Q: What is the target, and where is its site?

A: It is a bacterial ArsR family transcriptional regulator. The site covers a helical stretch near its C-terminus and the adjoining loops. Every structure and binding outcome here is computed rather than measured.

Q: The target sequence is: MLETIFGSKNRERVLQFILANNEGYAKEIADFYATSLDPIQKQLEKLELGGVLVSKNVGRTRLFFFNPRYAFLNELKALLEKARSYYSPEEIERLTMRRKRPRRAGKPL

The starting binder, a nanobody numbered sequentially along its chain, is: DVQLQASGGGSVQAGGSLRLSCVASQNIFDFILLGWYRQVPGSQRERVALIYYGKTDYAGSVEGRFTISRDNAKNSIYLQMNNLKPEDSAVYYCRAGKPSSYWGQGTQVTVSS

Co-folded model of the target and the binder:
């Protein structure tokens, strides 16, 4: 839906995943979309470099979230939500098929 | 976790009407997806009707006969089923997605010719 503006289908994918889930790491996003890891990782890294996302290490995993200090965060979220209103039934169903992560001691589900 | 309780199923003759209800244990206002699905034994669960972002979508086989709606004040999702046909007989499941999906227990609809 937004590929022309973002320059990449995978850029929209990572942003939509993180908007829906509040966070994400490269492998789960790639698995969720049944696509290669490297392009997803590159999009996450570019978005972090540009200040849209931030990350932290949780064990062996680099976990990405929206940067709360990104100047256009609310506008970006509104654009992503508007794009969802044009998604096919299949696309919107996919967005709500997240599998639960394995439980870790001391972490919320 | 969200709990969904489906009700309103039953037996009717062809041409009849039923209204299914699904009550959520919490506010449904901000869910990405609300919907109804159905399953006949031996088949995969199929999409019947969805609500998302102010849109509704219907399977071609039910369009014009079924209407999905929501009542946020009652945390409820409805499926009005008119002009029922024997091929509409199935267990009907409600769904709410955020982004994890939650499913109702199912309610049986049986349409006799």
């Amino acid at each position: 839906m937004l590929e022309t503006i973002f320059g990449s289908k995978n850029r929209e994918r990572v942003l939509q995943f993180i908007l829906a889930n509040n966070e994400g790491y490269a492998k789960e996003i790639a698995d969720f979309y049944a696509t290669s890891l490297d392009p997803i990782q590159k999009q996450l890294e570019k978005l972090e470099l540009g200040g849209v996302l931030v990350s932290k290490n949780v064990g062996r995993t680099r976990l990405f979230f929206f940067n709360p200090r990104y100047a256009f965060l609310n506008e970006l979220k509104a654009l992503l939500e508007k794009a969802r209103s044009y998604y096919s039934p299949e696309e919107i169903e996919r967005l709500t098929m997240r599998r639960k992560r394995p439980r870790r001691a001391g972490k919320p589900l | 976790d969200v709990q969904l309780q489906a009700s309103g199923g039953g037996s009717v003759q062809a041409g009849g009407s039923l209204r299914l209800s699904c009550v959520a244990s919490q506010n449904i206002f901000d869910f990405i997806l609300l919907g109804w699905y159905r399953q006949v034994p031996g088949s995969q669960r199929e999409r019947v009707a969805l609500i998302y972002y102010g849109k509704t979508d219907y399977a071609g086989s039910v369009e014009g006969r079924f209407t999905i709606s929501r009542d946020n004040a009652k945390n409820s999702i409805y499926l009005q089923m008119n002009n029922l046909k024997p091929e509409d007989s199935a267990v009907y499941y409600c769904r709410a997605g955020k982004p994890s999906s939650y499913w109702g227990q199912g309610t049986q609809v049986t349409v006799s010719s």

Binder Ser100, in CDR3, grazes target Thr96 and Arg98. Is S100G an upgrade?

A: No, it's a predicted downgrade. Gly100 makes a backbone hydrogen bond with target Thr96, but packing on target Pro89 and Ile92 is reduced. Glycine's flexibility may unsettle the fit.

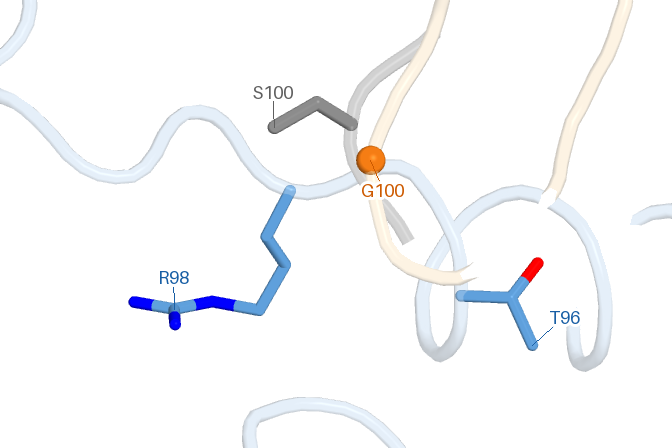
S100G near target Thr96 and Arg98, with the old side chain gray, the new orange and target residues blue. In every panel, a dashed line is a polar contact in that particular model; a bond that most other predictions lack is treated as absent in the text.

Q: Binder Ile32 (CDR1) rests against target Ala20, Ile92 and Thr96. Binder Tyr53 (CDR2) hydrogen-bonds to target Arg84, and binder Arg95 (CDR3) forms a salt bridge with target Glu93. True or false: the I32S, Y53D, R95F variant binds less tightly than the start.

A: True, predicted binding is far weaker, and no reliable placement emerges. Lost packing and charge pairing could both contribute.

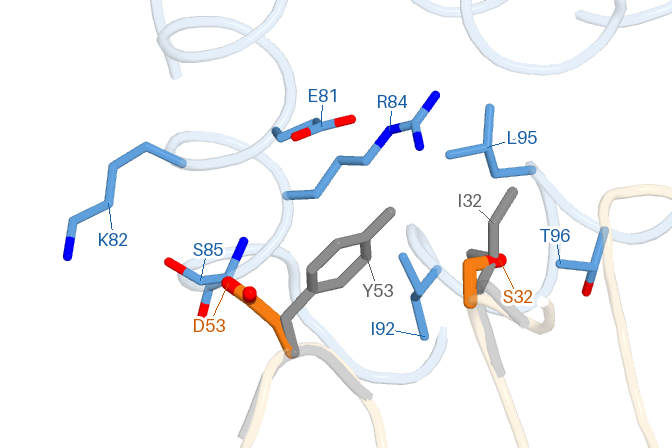
I32S and Y53D overlaid on the earlier pose, near target Arg84, Ile92 and Thr96.

Q: Binder Tyr53 also lies against target Ser85 and Ile92. Is Y53D alone worse?

A: No, it is predicted to be equivalent, so the start stays. Asp53 forms a salt bridge with target Arg84, perhaps compensating for the missing ring.

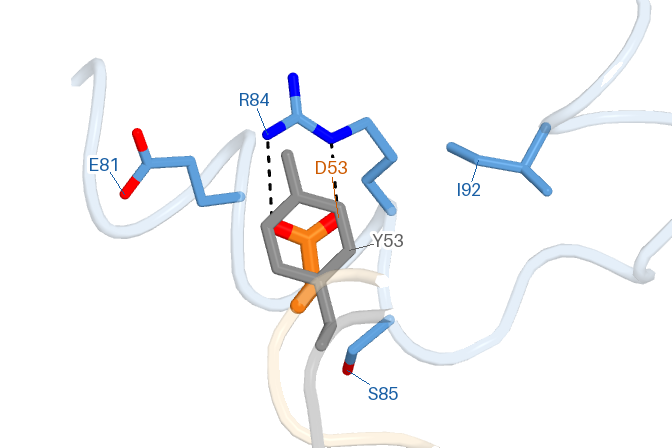
Y53D beside target Arg84, Ser85 and Ile92.

Q: Binder Tyr52 (CDR2) hydrogen-bonds to target Tyr87's backbone, and binder Pro99 (CDR3) touches target Ala20 and Asn21. Is combining Y52S and P99T with I32G an upgrade?

A: No, it's a large predicted downgrade, without a dependable pose. Shrinking two side chains that touch target Ile92 may remove needed support.

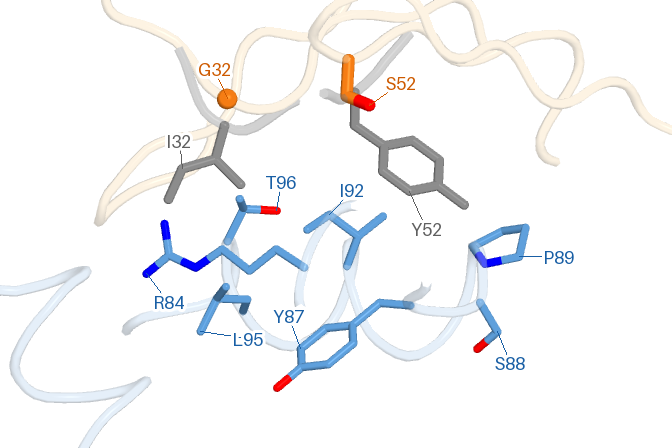
Y52S and I32G overlaid on the earlier pose, near target Tyr87, Ile92 and Thr96.

Q: True or false: I32V, which trims one carbon from that same isoleucine, weakens binding.

A: True, in the prediction. The binder shifts, Val32 has no consistent contact, and packing on target Pro89 and Glu93 decreases. Isoleucine's reach probably helps seat the starting design.

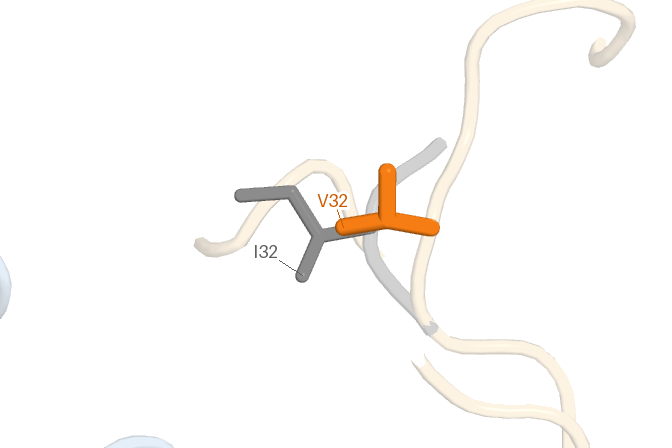
I32V with the old binder overlaid on the new pose and no target residue close enough to draw.

Q: Binder Leu50, in CDR2, leans on target Pro89. Is L50R worse when joined by R95M and P99D, at the positions touching target Glu93 and Ala20?

A: No, it is predicted to be better, and becomes the best design so far. In a shifted pose, Arg50 keeps the Pro89 contact and forms salt bridges with target Glu90 and Glu93, while Met95 only brushes Glu93. Asp99 pairs its backbone with target Arg98 and Arg99, and its charge with Arg99. Matching both charged patches likely helps, though no single replacement can take the credit.

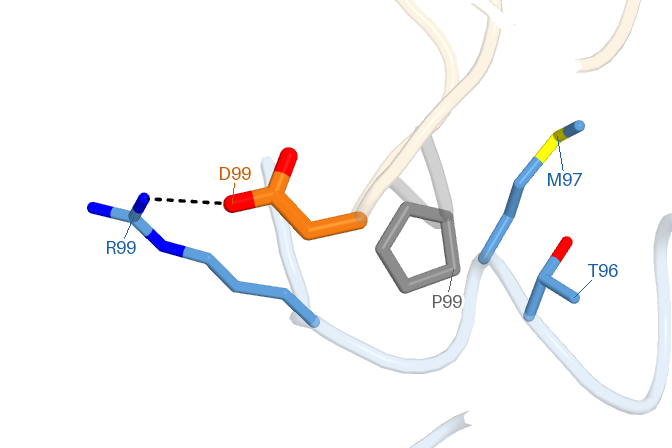
P99D near target Thr96, Met97 and Arg99, with the old binder overlaid on the new pose.

Q: Binder Tyr53 now hydrogen-bonds to target Glu81 and Arg84, and binder Ser100 to target Arg99's backbone. Is Y53E with S100G and the reversal R50L an upgrade?

A: No, it's a large predicted downgrade. The pose moves, and although Glu53 pairs with target Arg84, Leu50 cannot form salt bridges and backbone bonds to target Arg99 disappear. Those losses probably outweigh the gain.

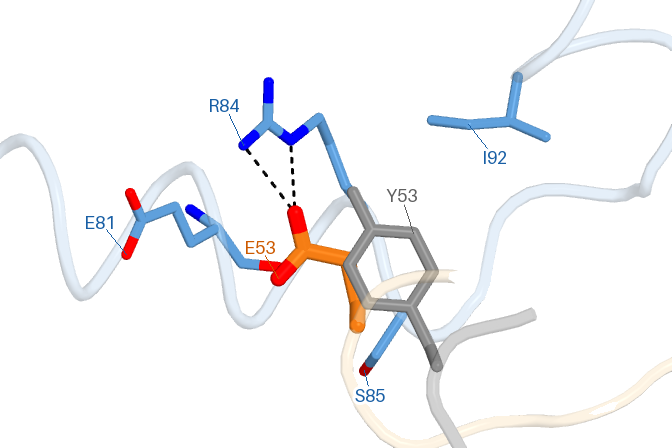
Y53E beside target Glu81, Arg84 and Ser85.

Q: Binder Leu33, in CDR1, sits against target Pro89 and Glu93. True or false: L33F binds less tightly.

A: True, far less tightly by prediction, with no trustworthy placement. The rigid ring may be too bulky here.

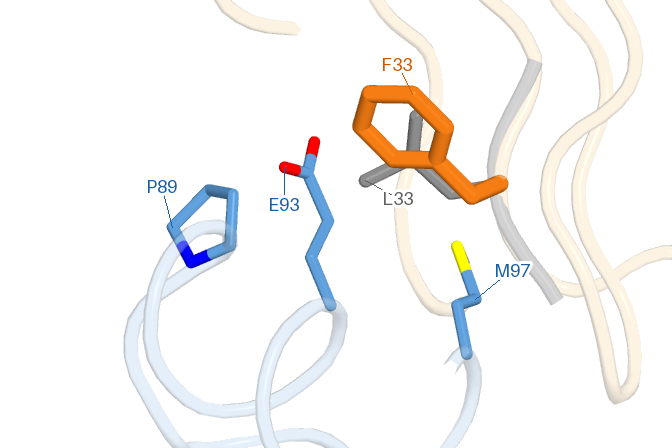
L33F overlaid on the earlier pose, near target Pro89, Glu93 and Met97.

Q: R50L and M95R restore the original residues facing target Glu93, while D99E lengthens target Arg99's partner. Is this variant worse?

A: Yes, it is predicted to be far worse, and its pose is uncertain. Losing binder Arg50's salt bridges while disturbing the loop pairing is a plausible cause.

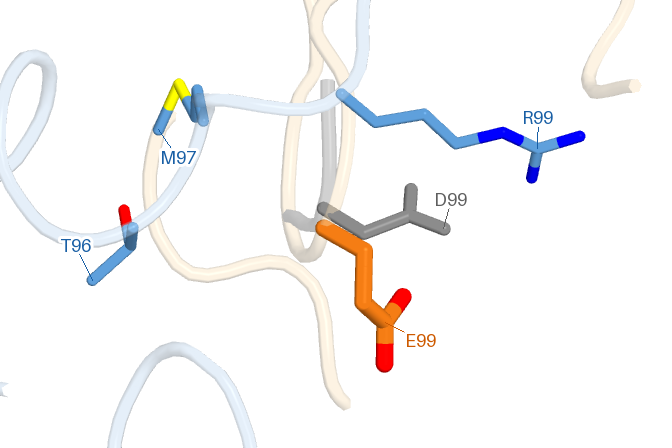
D99E overlaid on the earlier pose, near target Thr96, Met97 and Arg99.

Q: In CDR3, binder Asp99 and Ser100 hold target Arg99, and binder Tyr102 touches target Arg101. Is D99Y, S100E, Y102F an upgrade?

A: No, it's a predicted downgrade. Tyr99 and Glu100 merely skim the target around Met97, and Phe102 has no lasting contact. The lost bonds to target Arg99 probably matter.

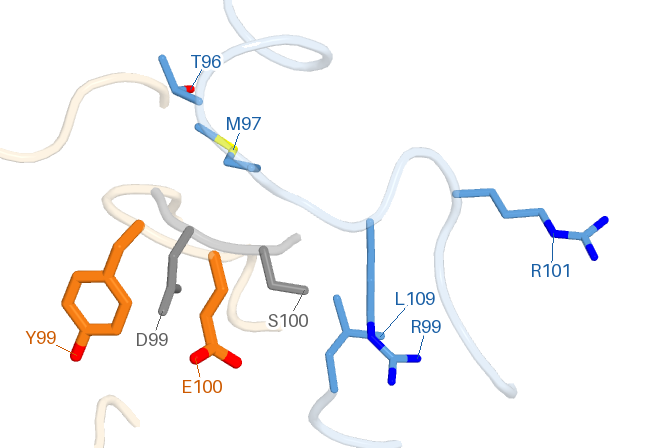
D99Y and S100E near target Met97, Arg99 and Arg101.

Q: R50N, Y53N and Y102E replace partners of target Glu90, Arg84 and Arg101, respectively. True or false: together they weaken binding.

A: True, predicted binding falls sharply, with no credible pose. Disrupting several contact areas at once may explain it.

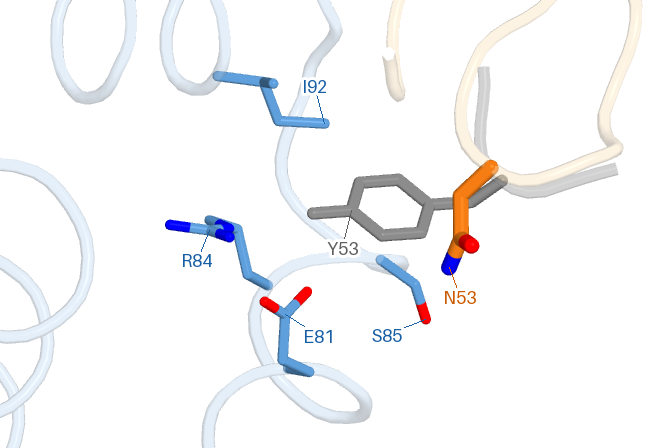
Y53N overlaid on the earlier pose, near target Glu81, Arg84 and Ile92.

Q: Binder Ser101, in CDR3, scarcely reaches target Met97 and Arg101. Is S101R worse?

A: No, it is predicted to be better, and is carried forward. The pose adjusts, and the new arginine forms a salt bridge with target Glu93 while lying against target Met97. Its length and positive charge seem to put an underused position to work.

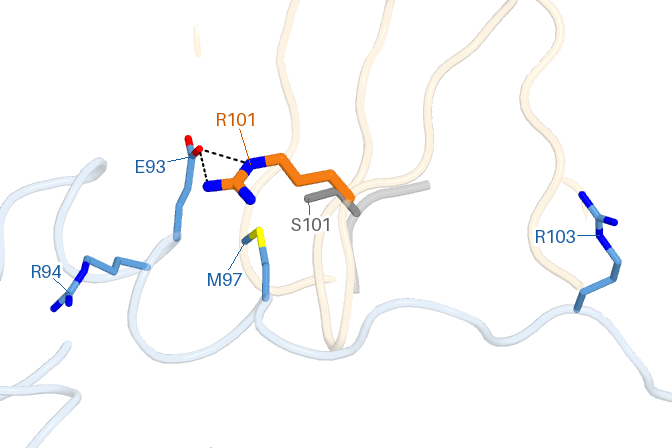
S101R near target Glu93, Arg94 and Met97.

Q: Binder Leu33 now rests only on target Glu93. Is L33I an upgrade over the best design so far?

A: No, it's a predicted sideways move, so leucine stays. Ile33 touches target Pro89, Ile92, Glu93 and Met97. Its similar size probably suits the space, but the extra contacts bring no clear benefit.

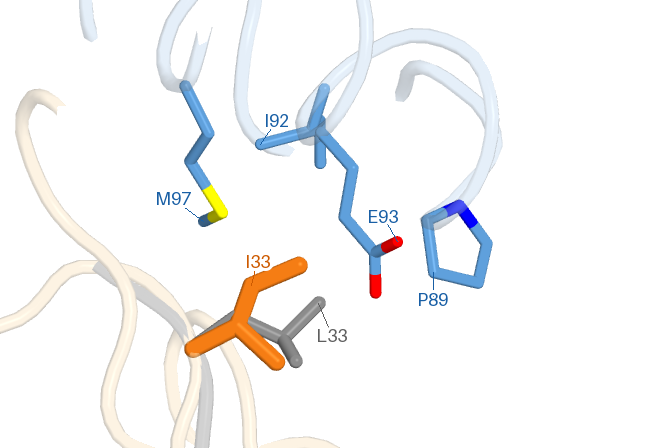
L33I among target Pro89, Ile92, Glu93 and Met97.

Q: Binder Arg50, Tyr53 and Ser100 still engage target Glu90, Arg84 and Arg99, respectively. True or false: R50E, Y53L, S100N binds less tightly.

A: True, modelled binding is far weaker, with no reliable arrangement. Glu50 would likely repel target Glu90 and Glu93, and leucine cannot make tyrosine's side-chain hydrogen bonds.

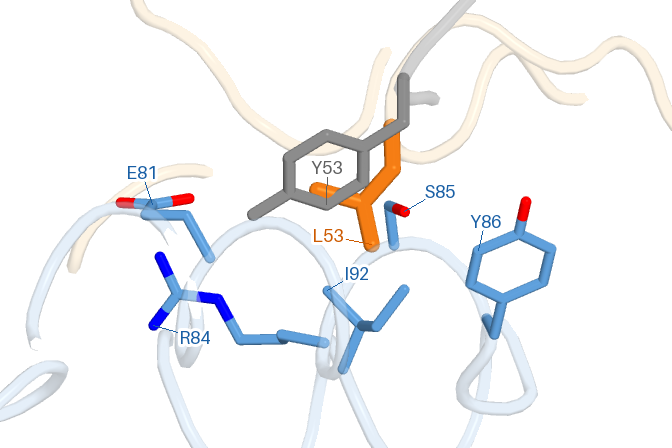
Y53L overlaid on the earlier pose, near target Glu81, Arg84 and Ile92.

Q: Binder Met95 brushes target Glu93, while binder Asp99 and Ser100 bond to the target's loop. Is M95R, D99E, S100G worse?

A: Yes, far worse in the prediction, and no convincing pose appears. Both new arginines remain, which suggests they cannot secure the interface regardless of the rest of CDR3.

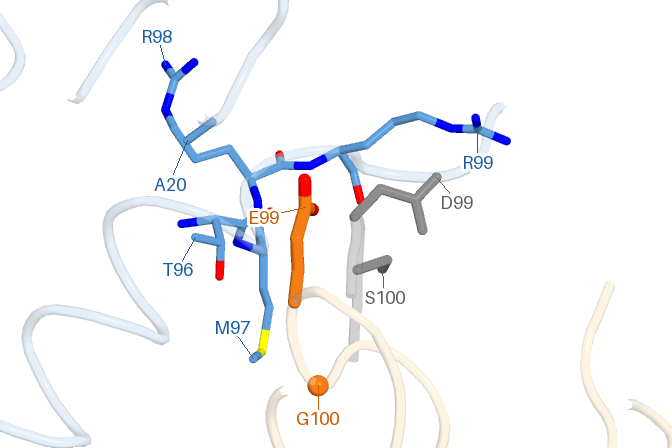
D99E and S100G overlaid on the earlier pose, near target Thr96, Arg98 and Arg99.

Q: Binder Tyr53 bonds to target Glu81 and Arg84, binder Gly97 (CDR3) grazes target Met97, and binder Tyr102 now lacks a stable contact. Is Y53R, G97N, Y102V an upgrade?

A: No, it's a large predicted downgrade, with placement unresolved. Arg53 might repel target Arg84, or Asn97 might strain CDR3, but these effects cannot be separated.

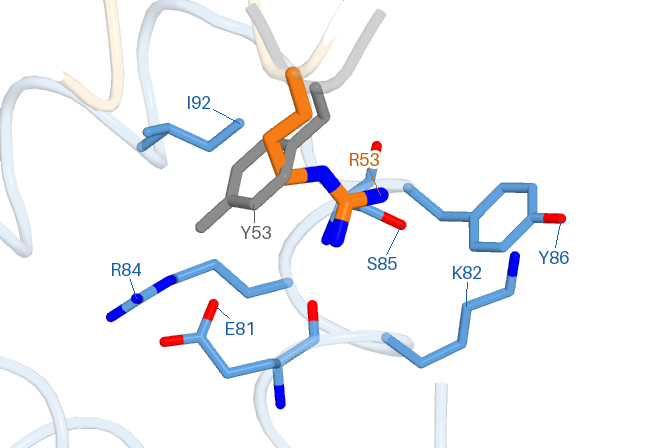
Y53R overlaid on the earlier pose, near target Glu81, Arg84 and Ser85.

Q: Which design is best overall?

A: The one carrying L50R, R95M, P99D and S101R. It is predicted to bind far better than the start, with moderate confidence in its interface.

Its sequence is: DVQLQASGGGSVQAGGSLRLSCVASQNIFDFILLGWYRQVPGSQRERVARIYYGKTDYAGSVEGRFTISRDNAKNSIYLQMNNLKPEDSAVYYCMAGKDSRYWGQGTQVTVSS

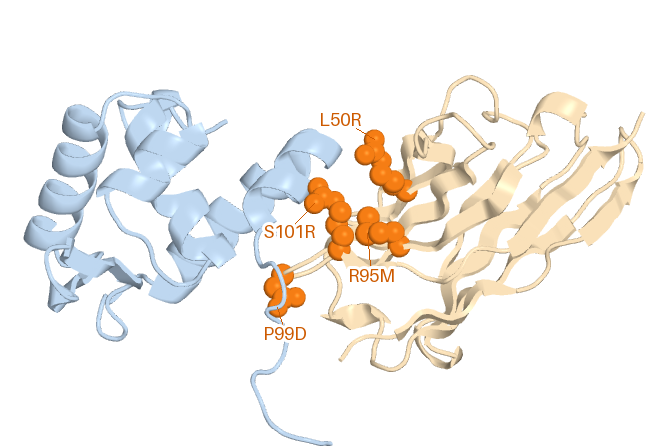
The final complex, with the target pale blue, the binder pale orange and side chains that differ from the start as orange spheres.

Q: What does this target want from a binder?

A: The predictions favor matching two oppositely charged patches. Long, positive side chains suit the acidic helix: binder Arg50 reaches target Glu90 and Glu93, and binder Arg101 reaches target Glu93 and Met97. The basic loop around target Arg99 suits binder Asp99 and Ser100, short polar residues that bond to its backbone, with aspartate adding a salt bridge.

Around these, the predictions favor isoleucine at binder position 32, leucine or isoleucine at 33, and retaining binder Tyr52 against target Pro89 and Ile92. Binder position 53 suits a bonding partner for target Arg84: tyrosine or, in the starting design, aspartate.

They disfavor shrinking binder position 32, phenylalanine at 33 and glycine at 100. Replacing binder Arg50 or Asp99 also looks costly, though that evidence comes only from combined replacements.